How does a small protein grip a surface where greasy side chains lie right beside charged ones? That was the problem posed by this site on an anti-sigma factor antagonist from Halanaerobiales. Its largely helical face offered leucine, valine, isoleucine and phenylalanine to bury, interspersed with serines, threonine and lysines that need either water or a polar partner.

The target sequence: MINEPLKISLEANKAVIKFEGEVNFENSNQLKEKVKAELITNEEVDVLIIDLAQVSYLDSSGVGLLLSLFKFMQKRDGSLKVVNPNAKLKRVFDVTKMREIIPVFTDLDKALAES

The starting design, a 65-residue minibinder: SVLTADQIRSIFYKPIVSGDDANEESRRRMEALIERHIEIARRAGDEEQLAGFLMLRGMVSNFWN

This is the structural model for those sequences.
Amino acid sequence: MINEPLKISLEANKAVIKFEGEVNFENSNQLKEKVKAELITNEEVDVLIIDLAQVSYLDSSGVGLLLSLFKFMQKRDGSLKVVNPNAKLKRVFDVTKMREIIPVFTDLDKALAES
Amino acid sequence: SVLTADQIRSIFYKPIVSGDDANEESRRRMEALIERHIEIARRAGDEEQLAGFLMLRGMVSNFWN
Repeated sequence: MINEPLKISLEANKAVIKFEGEVNFENSNQLKEKVKAELITNEEVDVLIIDLAQVSYLDSSGVGLLLSLFKFMQKRDGSLKVVNPNAKLKRVFDVTKMREIIPVFTDLDKALAES
Repeated sequence: SVLTADQIRSIFYKPIVSGDDANEESRRRMEALIERHIEIARRAGDEEQLAGFLMLRGMVSNFWN
């Protein structure tokens, strides 16, 4: 993940970025910076969707990453949505109360439709 | 005095929810607060609060940078 290009799909004002594998303390800062770099070069994007379908593990540093992206999008009057977390990730989101800030969907089509 | 992990998380989340910009001083104060509470929980043997504070440290360390 760290040494690979981001898997990004762009359509109109929306970007879907697919994370894979683990999001942990070792890789979350670099992943954050890669996402921000893509957003800087794609100024039209005002809806960012992070797809977690292929993420097997995410810890509190990964929640920090998502919160940082939320703030980044907020500053450009955009939004962040998260889709397809597995049960382990949902538990991390519950204990951190991340859903109070970042909307979480179980269906990519619903996340795309709401904006 | 001693804060719970829930109380510190609320302090951390408040400016994010309100849209306020955090500065370097706010970052340093939050990190110091969390580290102090990790020490307190370890000395007291409070495993539940310690786990909460360690989770907060992870969140905070990756939020600002």

Every structure and outcome here was computed, so these are predictions of binding rather than measurements.

At the start, the binder met the target with two helices. Helix 1 laid R9, F12, Y13, I16 and V17 across the region of target L67, F70, T96, K97 and I101. Helix 3 brought M55, M59, N62 and F63 to the target helix that carries S60 and S68. Each round tried one mutation on the working design, meaning the best binder so far.

## Round 1: Y13I

Binder Y13, in helix 1, rested against target L67, K97 and I101 and hydrogen-bonded to the backbone of target T96. The call for isoleucine was that predicted binding fell sharply.

No reliable bound arrangement emerged. Isoleucine is hydrophobic but has neither the ring's reach nor its hydroxyl, and either loss could have mattered.

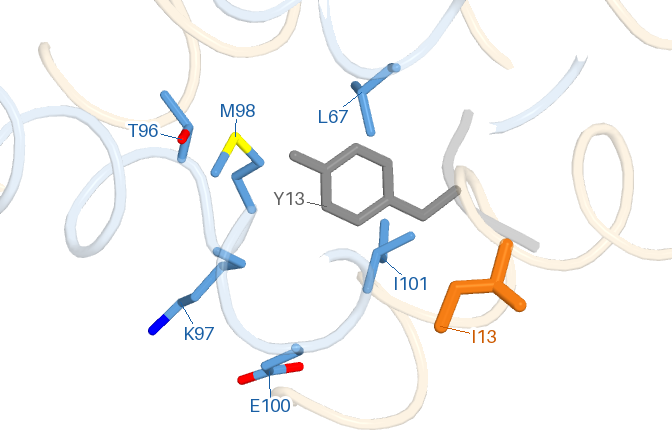
Y13I is shown near target L67, T96, K97 and I101, with the old side chain gray, the new one orange and target residues blue. Throughout, dashed lines are the polar contacts of just the one model drawn; the text counts only contacts that most of the models share.

## Round 2: F12Y

Next door, binder F12 leaned on target L67. With tyrosine in its place, the binder's hold was predicted to loosen greatly.

The complex could not be modelled with confidence. The only addition was a hydroxyl, which may have been costly to bury in nonpolar surroundings.

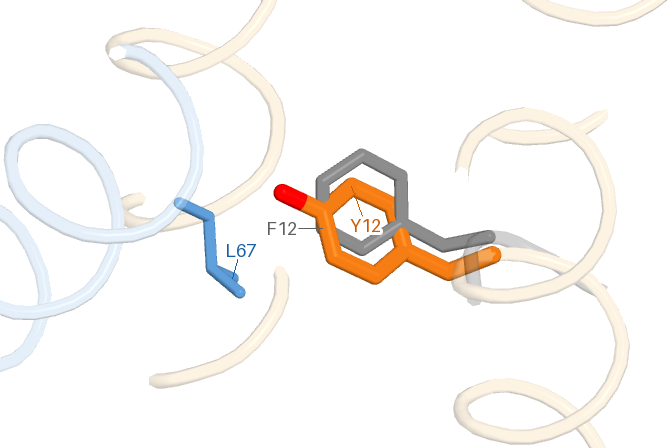
F12Y is shown beside target L67.

## Round 3: F12A

The same ring on target L67 was now cut back to a methyl group. Once alanine was considered, expected binding dropped far below that of the working design.

Again the binder found no convincing placement. Both results suggested that this design relied on a large, wholly nonpolar side chain here, whether for the interface or for its own fold.

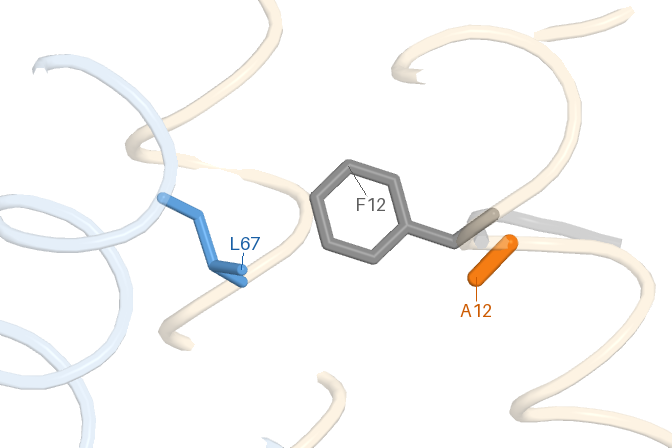
F12A is shown with target L67.

## Round 4: V17L

Binder V17, late in helix 1, touched target I101. Set against the working design, the leucine variant roughly matched it in predicted binding, and valine stayed.

L17 still met target I101, while binder Y13 lost its contact with target L67. There seemed to be room for another carbon, but little to gain from it.

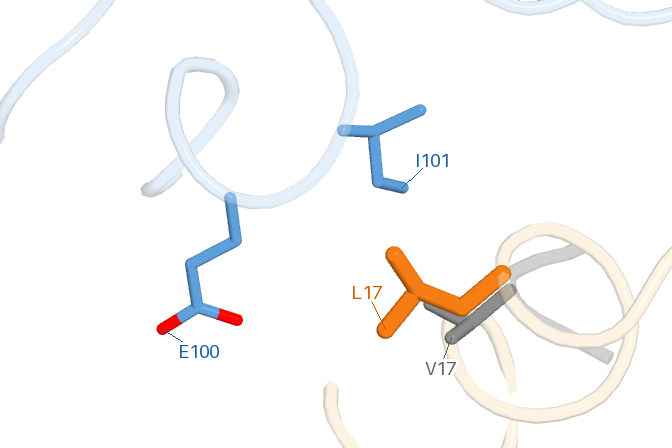
V17L appears alongside target E100 and I101.

## Round 5: R9E

Binder R9, in helix 1, lay against target T96 and K97, close to the lysine's like charge. As a variant of the working design, R9E was a much weaker predicted binder.

No trustworthy complex was obtained. Glutamate might have attracted the lysine, so that charge pair alone did not explain the result. Arginine's long reach may have counted for more.

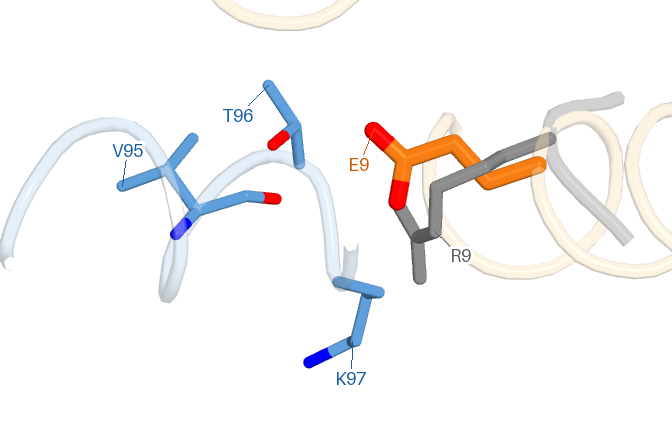
R9E is shown near target V95, T96 and K97.

## Round 6: N62R

Binder N62, in helix 3, nestled among target S28, S61, G64 and L65. It hydrogen-bonded to target S28 and the S61 backbone, and its own backbone bonded to target K32. For arginine, the computed verdict was that binding went steeply down.

The variant had no dependable pose. Arginine was probably too large for a position so close to the target's helix.

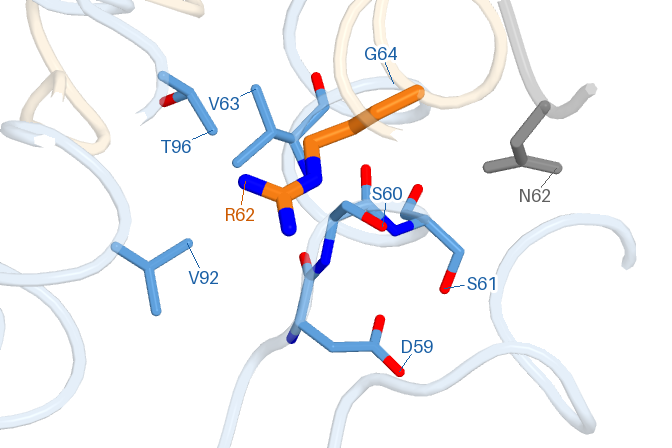
N62R is laid onto the earlier design's pose, near target D59, S60, S61 and G64.

## Round 7: G58K

One turn earlier in helix 3, binder G58 only grazed target S60 and S61. With lysine present, the modelled grip slackened severely.

The binder's position became uncertain. Glycine may have contributed by leaving space, letting helix 3 approach more closely than lysine would allow.

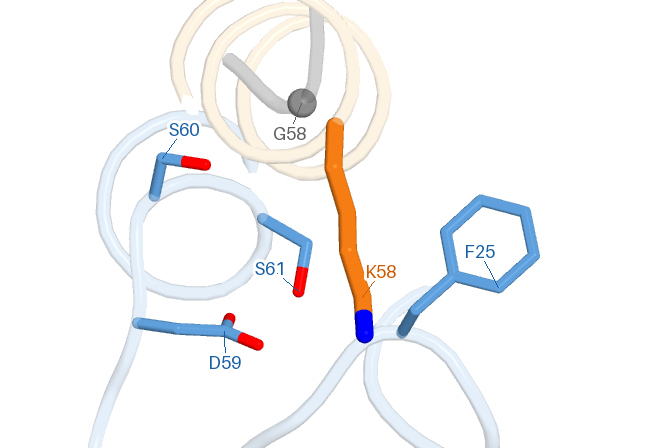
G58K is overlaid on the earlier pose, with target F25, D59, S60 and S61.

## Round 8: N62G

This mutation removed the side chain of binder N62, which had engaged target S28, S61, G64 and L65. With glycine, binding was expected to increase, and the variant became the working design.

G62 kept only the backbone hydrogen bond to target K32. Binder F63 gained contact with target G64, while binder R9 and I16 parted from target T96 and I101, respectively. Removing bulk plausibly let helix 3 settle better. Hydrogen bonds at an interface replace bonds to water, so asparagine's may have been worth little.

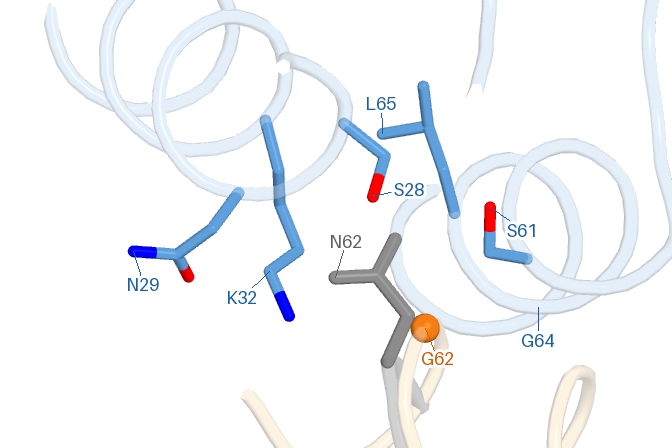
N62G is shown among target S28, K32, S61, G64 and L65.

## Round 9: I16Y

Binder I16, in helix 1, now touched target F70 and made a backbone hydrogen bond to target Q74. In predicted standing, tyrosine came out about level with the working design and was not adopted.

Y16 merely brushed target K71. Binder V17 traded target I101 for L67 and F70 and gained a backbone bond to target K71, as binder D20 lost one. The gains and losses apparently cancelled.

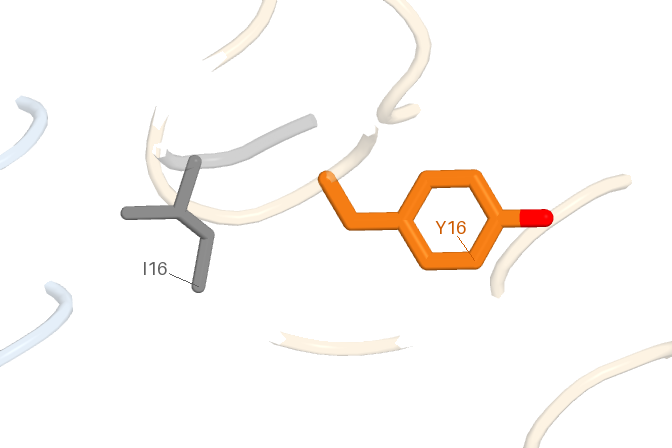
I16Y is shown with the old binder laid onto the new pose and no target residue near enough to draw.

## Round 10: Y13T

Binder Y13 still spanned target L67, K97 and I101 and bonded to the target's T96 backbone. The threonine variant was predicted to be a far weaker binder than the working design.

It yielded no credible complex. Threonine offers a hydroxyl too, but probably on too short a side chain to reach the same partner or cover the same surface.

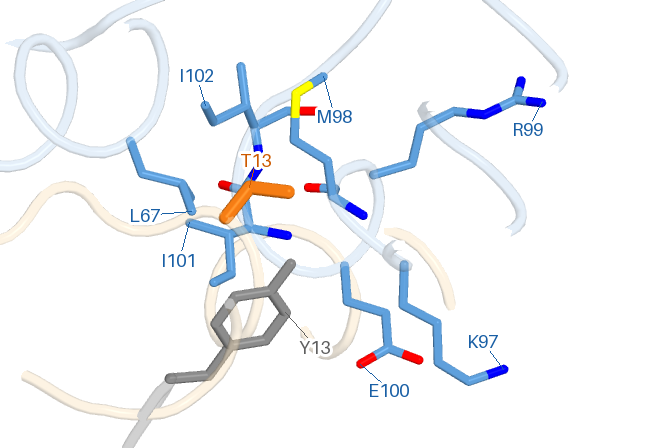
Y13T is laid onto the earlier pose, near target L67, K97, M98 and I101.

## Round 11: M59I

Binder M59, in helix 3, sat against target S60, V63 and T96. The call for isoleucine was that predicted binding went up, so M59I joined N62G in the working design.

I59 touched the same residues, but helix 1's contacts shifted. Binder V17 gained target L67 and F70 and a backbone bond to target K71. Binder F12 left target L67, and binder I16 lost target F70 and Q74. Isoleucine, branched near the backbone and less flexible than methionine, may have filled the space with less loss of freedom.

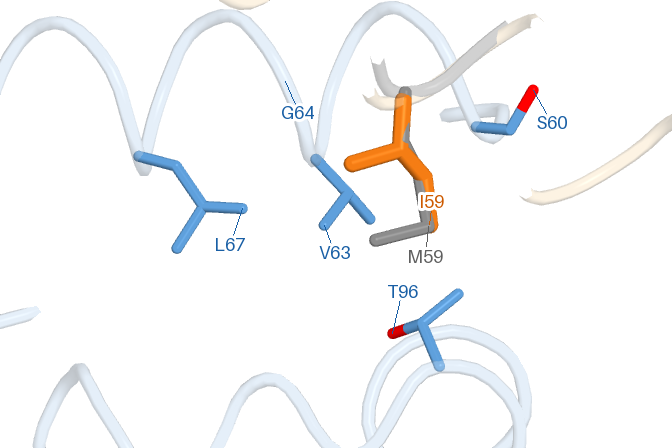
M59I is shown against target S60, V63, G64, L67 and T96.

## Round 12: I59L

Binder I59, on target S60, V63 and T96, was exchanged for its isomer. With leucine there, the hold was expected to loosen, and isoleucine was retained.

L59 kept target V63 and reached L67 but gave up S60 and T96. Among other shifts, binder R9 lost a salt bridge that the working design made with target E100. Methionine, isoleucine and leucine are similarly sized and all hydrophobic, so shape likely decided among them.

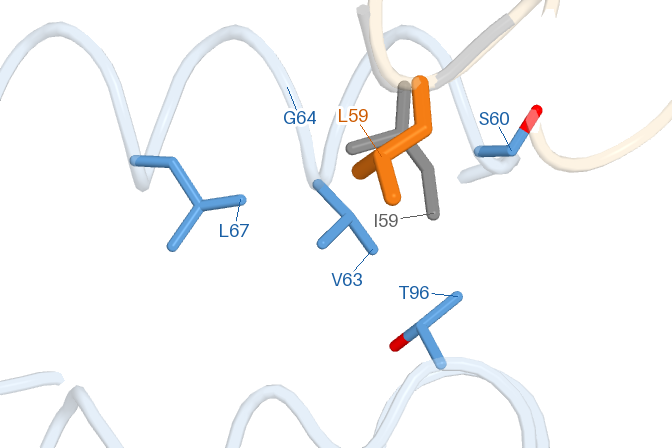
I59L appears with target S60, V63, L67 and T96.

## Round 13: F53L

Binder F53, in helix 3, had no lasting contact with the target. Once leucine replaced it, binding was expected to stay about level, and the working design kept phenylalanine.

L53 also stayed clear of the interface. Helix 1 exchanged some contacts, with binder I16 regaining target F70 and binder R9 losing target E100, apparently at little net cost.

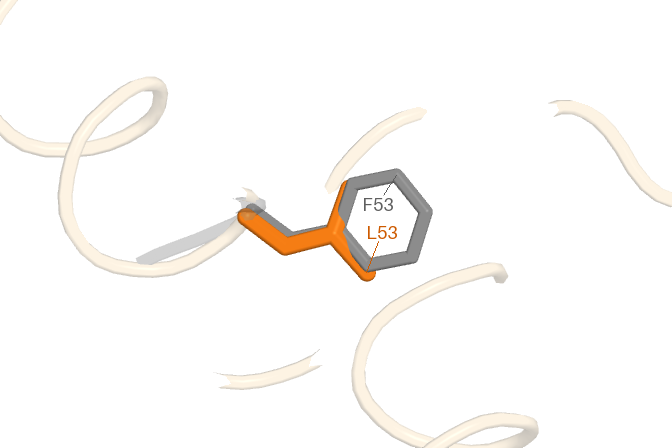
F53L is shown with no target residue close enough to draw.

## Round 14: Y13N

Asparagine replaced binder Y13, the ring that covered target L67, K97 and I101 and bonded to T96. Measured against the working design's prediction, this variant fell far short.

The binder adopted a different pose, in which N13 only skimmed target K75. Isoleucine, threonine and asparagine had all fared poorly, suggesting that neither greasiness nor polarity sufficed without tyrosine's size.

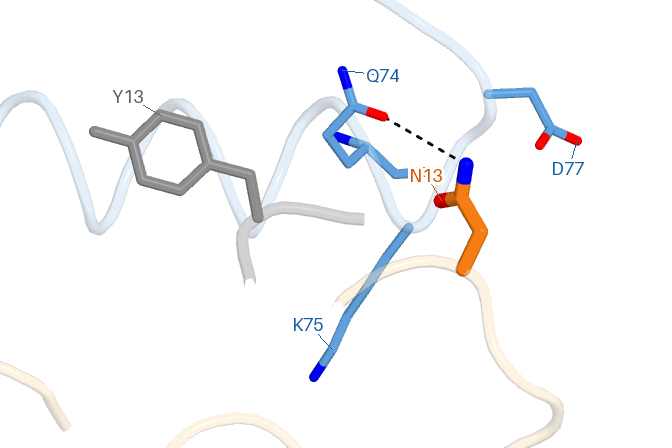
Y13N is shown with the old binder laid onto the new pose, near target Q74, K75 and D77.

## Round 15: F63Q

Binder F63, in helix 3, lay across target G64, L67, S68 and K71, with backbone hydrogen bonds to target K32 and S68. As a variant of the working design, F63Q was computed to bind much more weakly.

No well-defined complex resulted. A flexible, polar amide was presumably a poor substitute for a flat, nonpolar ring on that helix.

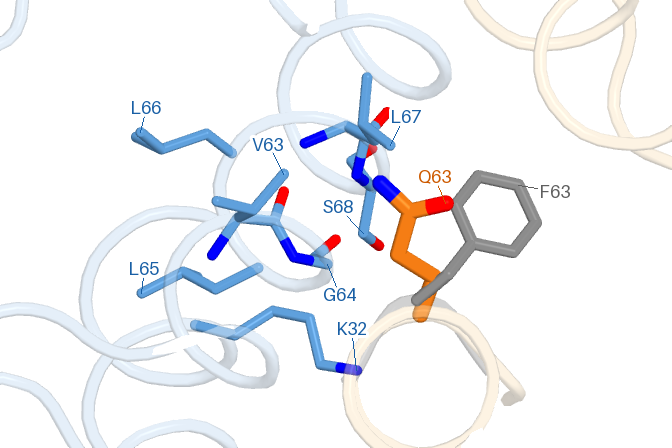
F63Q is overlaid on the earlier pose, with target K32, G64, L67 and S68.

## Round 16: N65Y

Binder N65, in the loop at the chain's end, made a backbone hydrogen bond to target K32. The verdict on tyrosine was that predicted binding went down.

Y65 made only glancing contact with target N29 and K32, and binder S18 lost its backbone bond to target Q74. The ring seemingly found no surface that could repay the lost bonds.

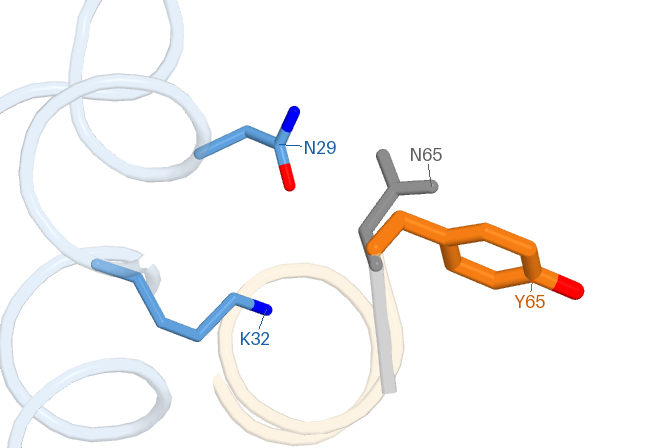
N65Y is shown beside target N29 and K32.

## Round 17: G62H

Binder G62 met the target only through its backbone bond to K32. With histidine present, the predicted hold loosened greatly.

H62 kept that bond and added contact with target F25 and S61. However, binder V17, S18 and F63 lost backbone bonds to target K71, Q74 and K32, respectively. The ring may have acted as a wedge, gaining local contact while disturbing the wider fit.

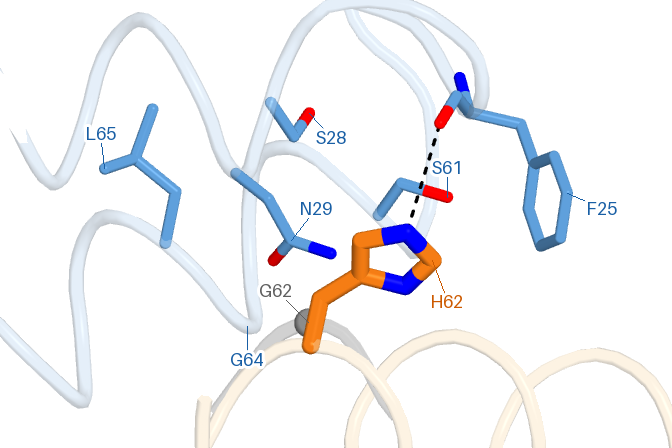
G62H is shown among target F25, S28, S61, G64 and L65.

## Round 18: G62K

Binder G62, with its backbone bond to target K32, was changed to a long, flexible lysine. Binding of this variant was expected to decrease sharply relative to the working design.

It could not be placed reliably. Glycine had outdone asparagine, while arginine, histidine and lysine all brought large losses, so crowding was the simplest inference. Positive charge near target K32 may have added to the cost.

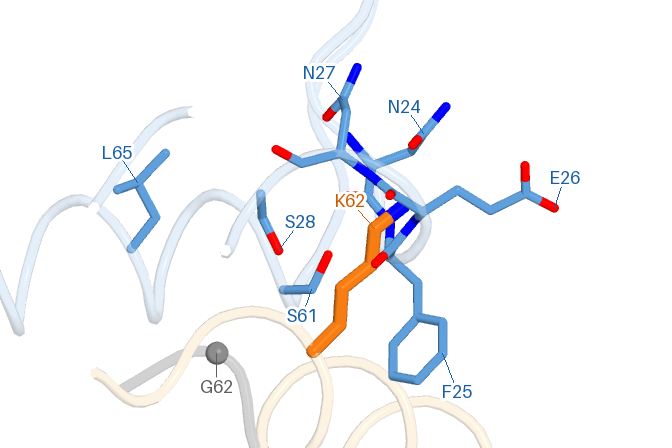
G62K is laid onto the earlier pose, near target F25, S28, S61 and L65.

## The design and its target

The best design overall carried N62G and M59I. It was predicted to bind better than the start, through a confidently modelled interface.

Its sequence: SVLTADQIRSIFYKPIVSGDDANEESRRRMEALIERHIEIARRAGDEEQLAGFLMLRGIVSGFWN

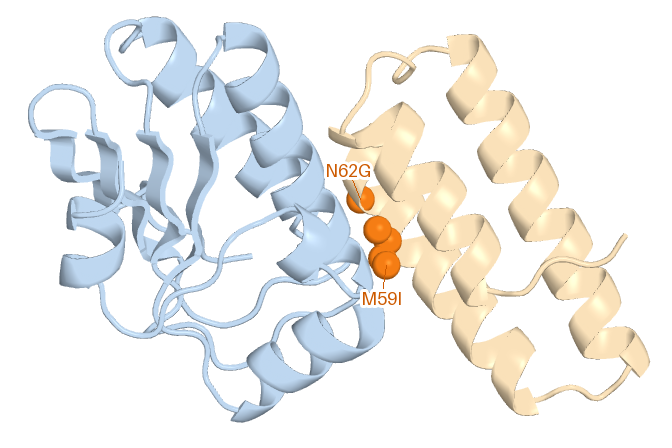
The whole final complex is shown with the target pale blue, the binder pale orange and the side chains that differ from the start as orange spheres.

The predictions favored two aromatic anchors on the binder. Y13 covered target L67, K97 and I101 while bonding to the T96 backbone, and F63 lay along the target helix from G64 to K71. Every smaller replacement tried at either position cost heavily. They also favored arginine over glutamate at binder position 9, which ended in a salt bridge with target E100. Binder F12 tolerated neither tyrosine nor alanine in the starting design, although its target contact later disappeared.

Around these anchors, binder M55 covered target V95 and T96, and binder V17 covered target L67 and F70. Backbone hydrogen bonds reached target K32, S68, K71 and Q74. The mutations tried at binder positions 16, 17 and 53 made little difference, whereas tyrosine at the chain's end was disfavored.

Both predicted gains came in helix 3, where the target seemed to reward a close fit. The predictions favored isoleucine at binder position 59, against target S60, V63 and T96, and glycine at positions 58 and 62. Long or bulky side chains at those two glycines were best avoided, even when they added contacts.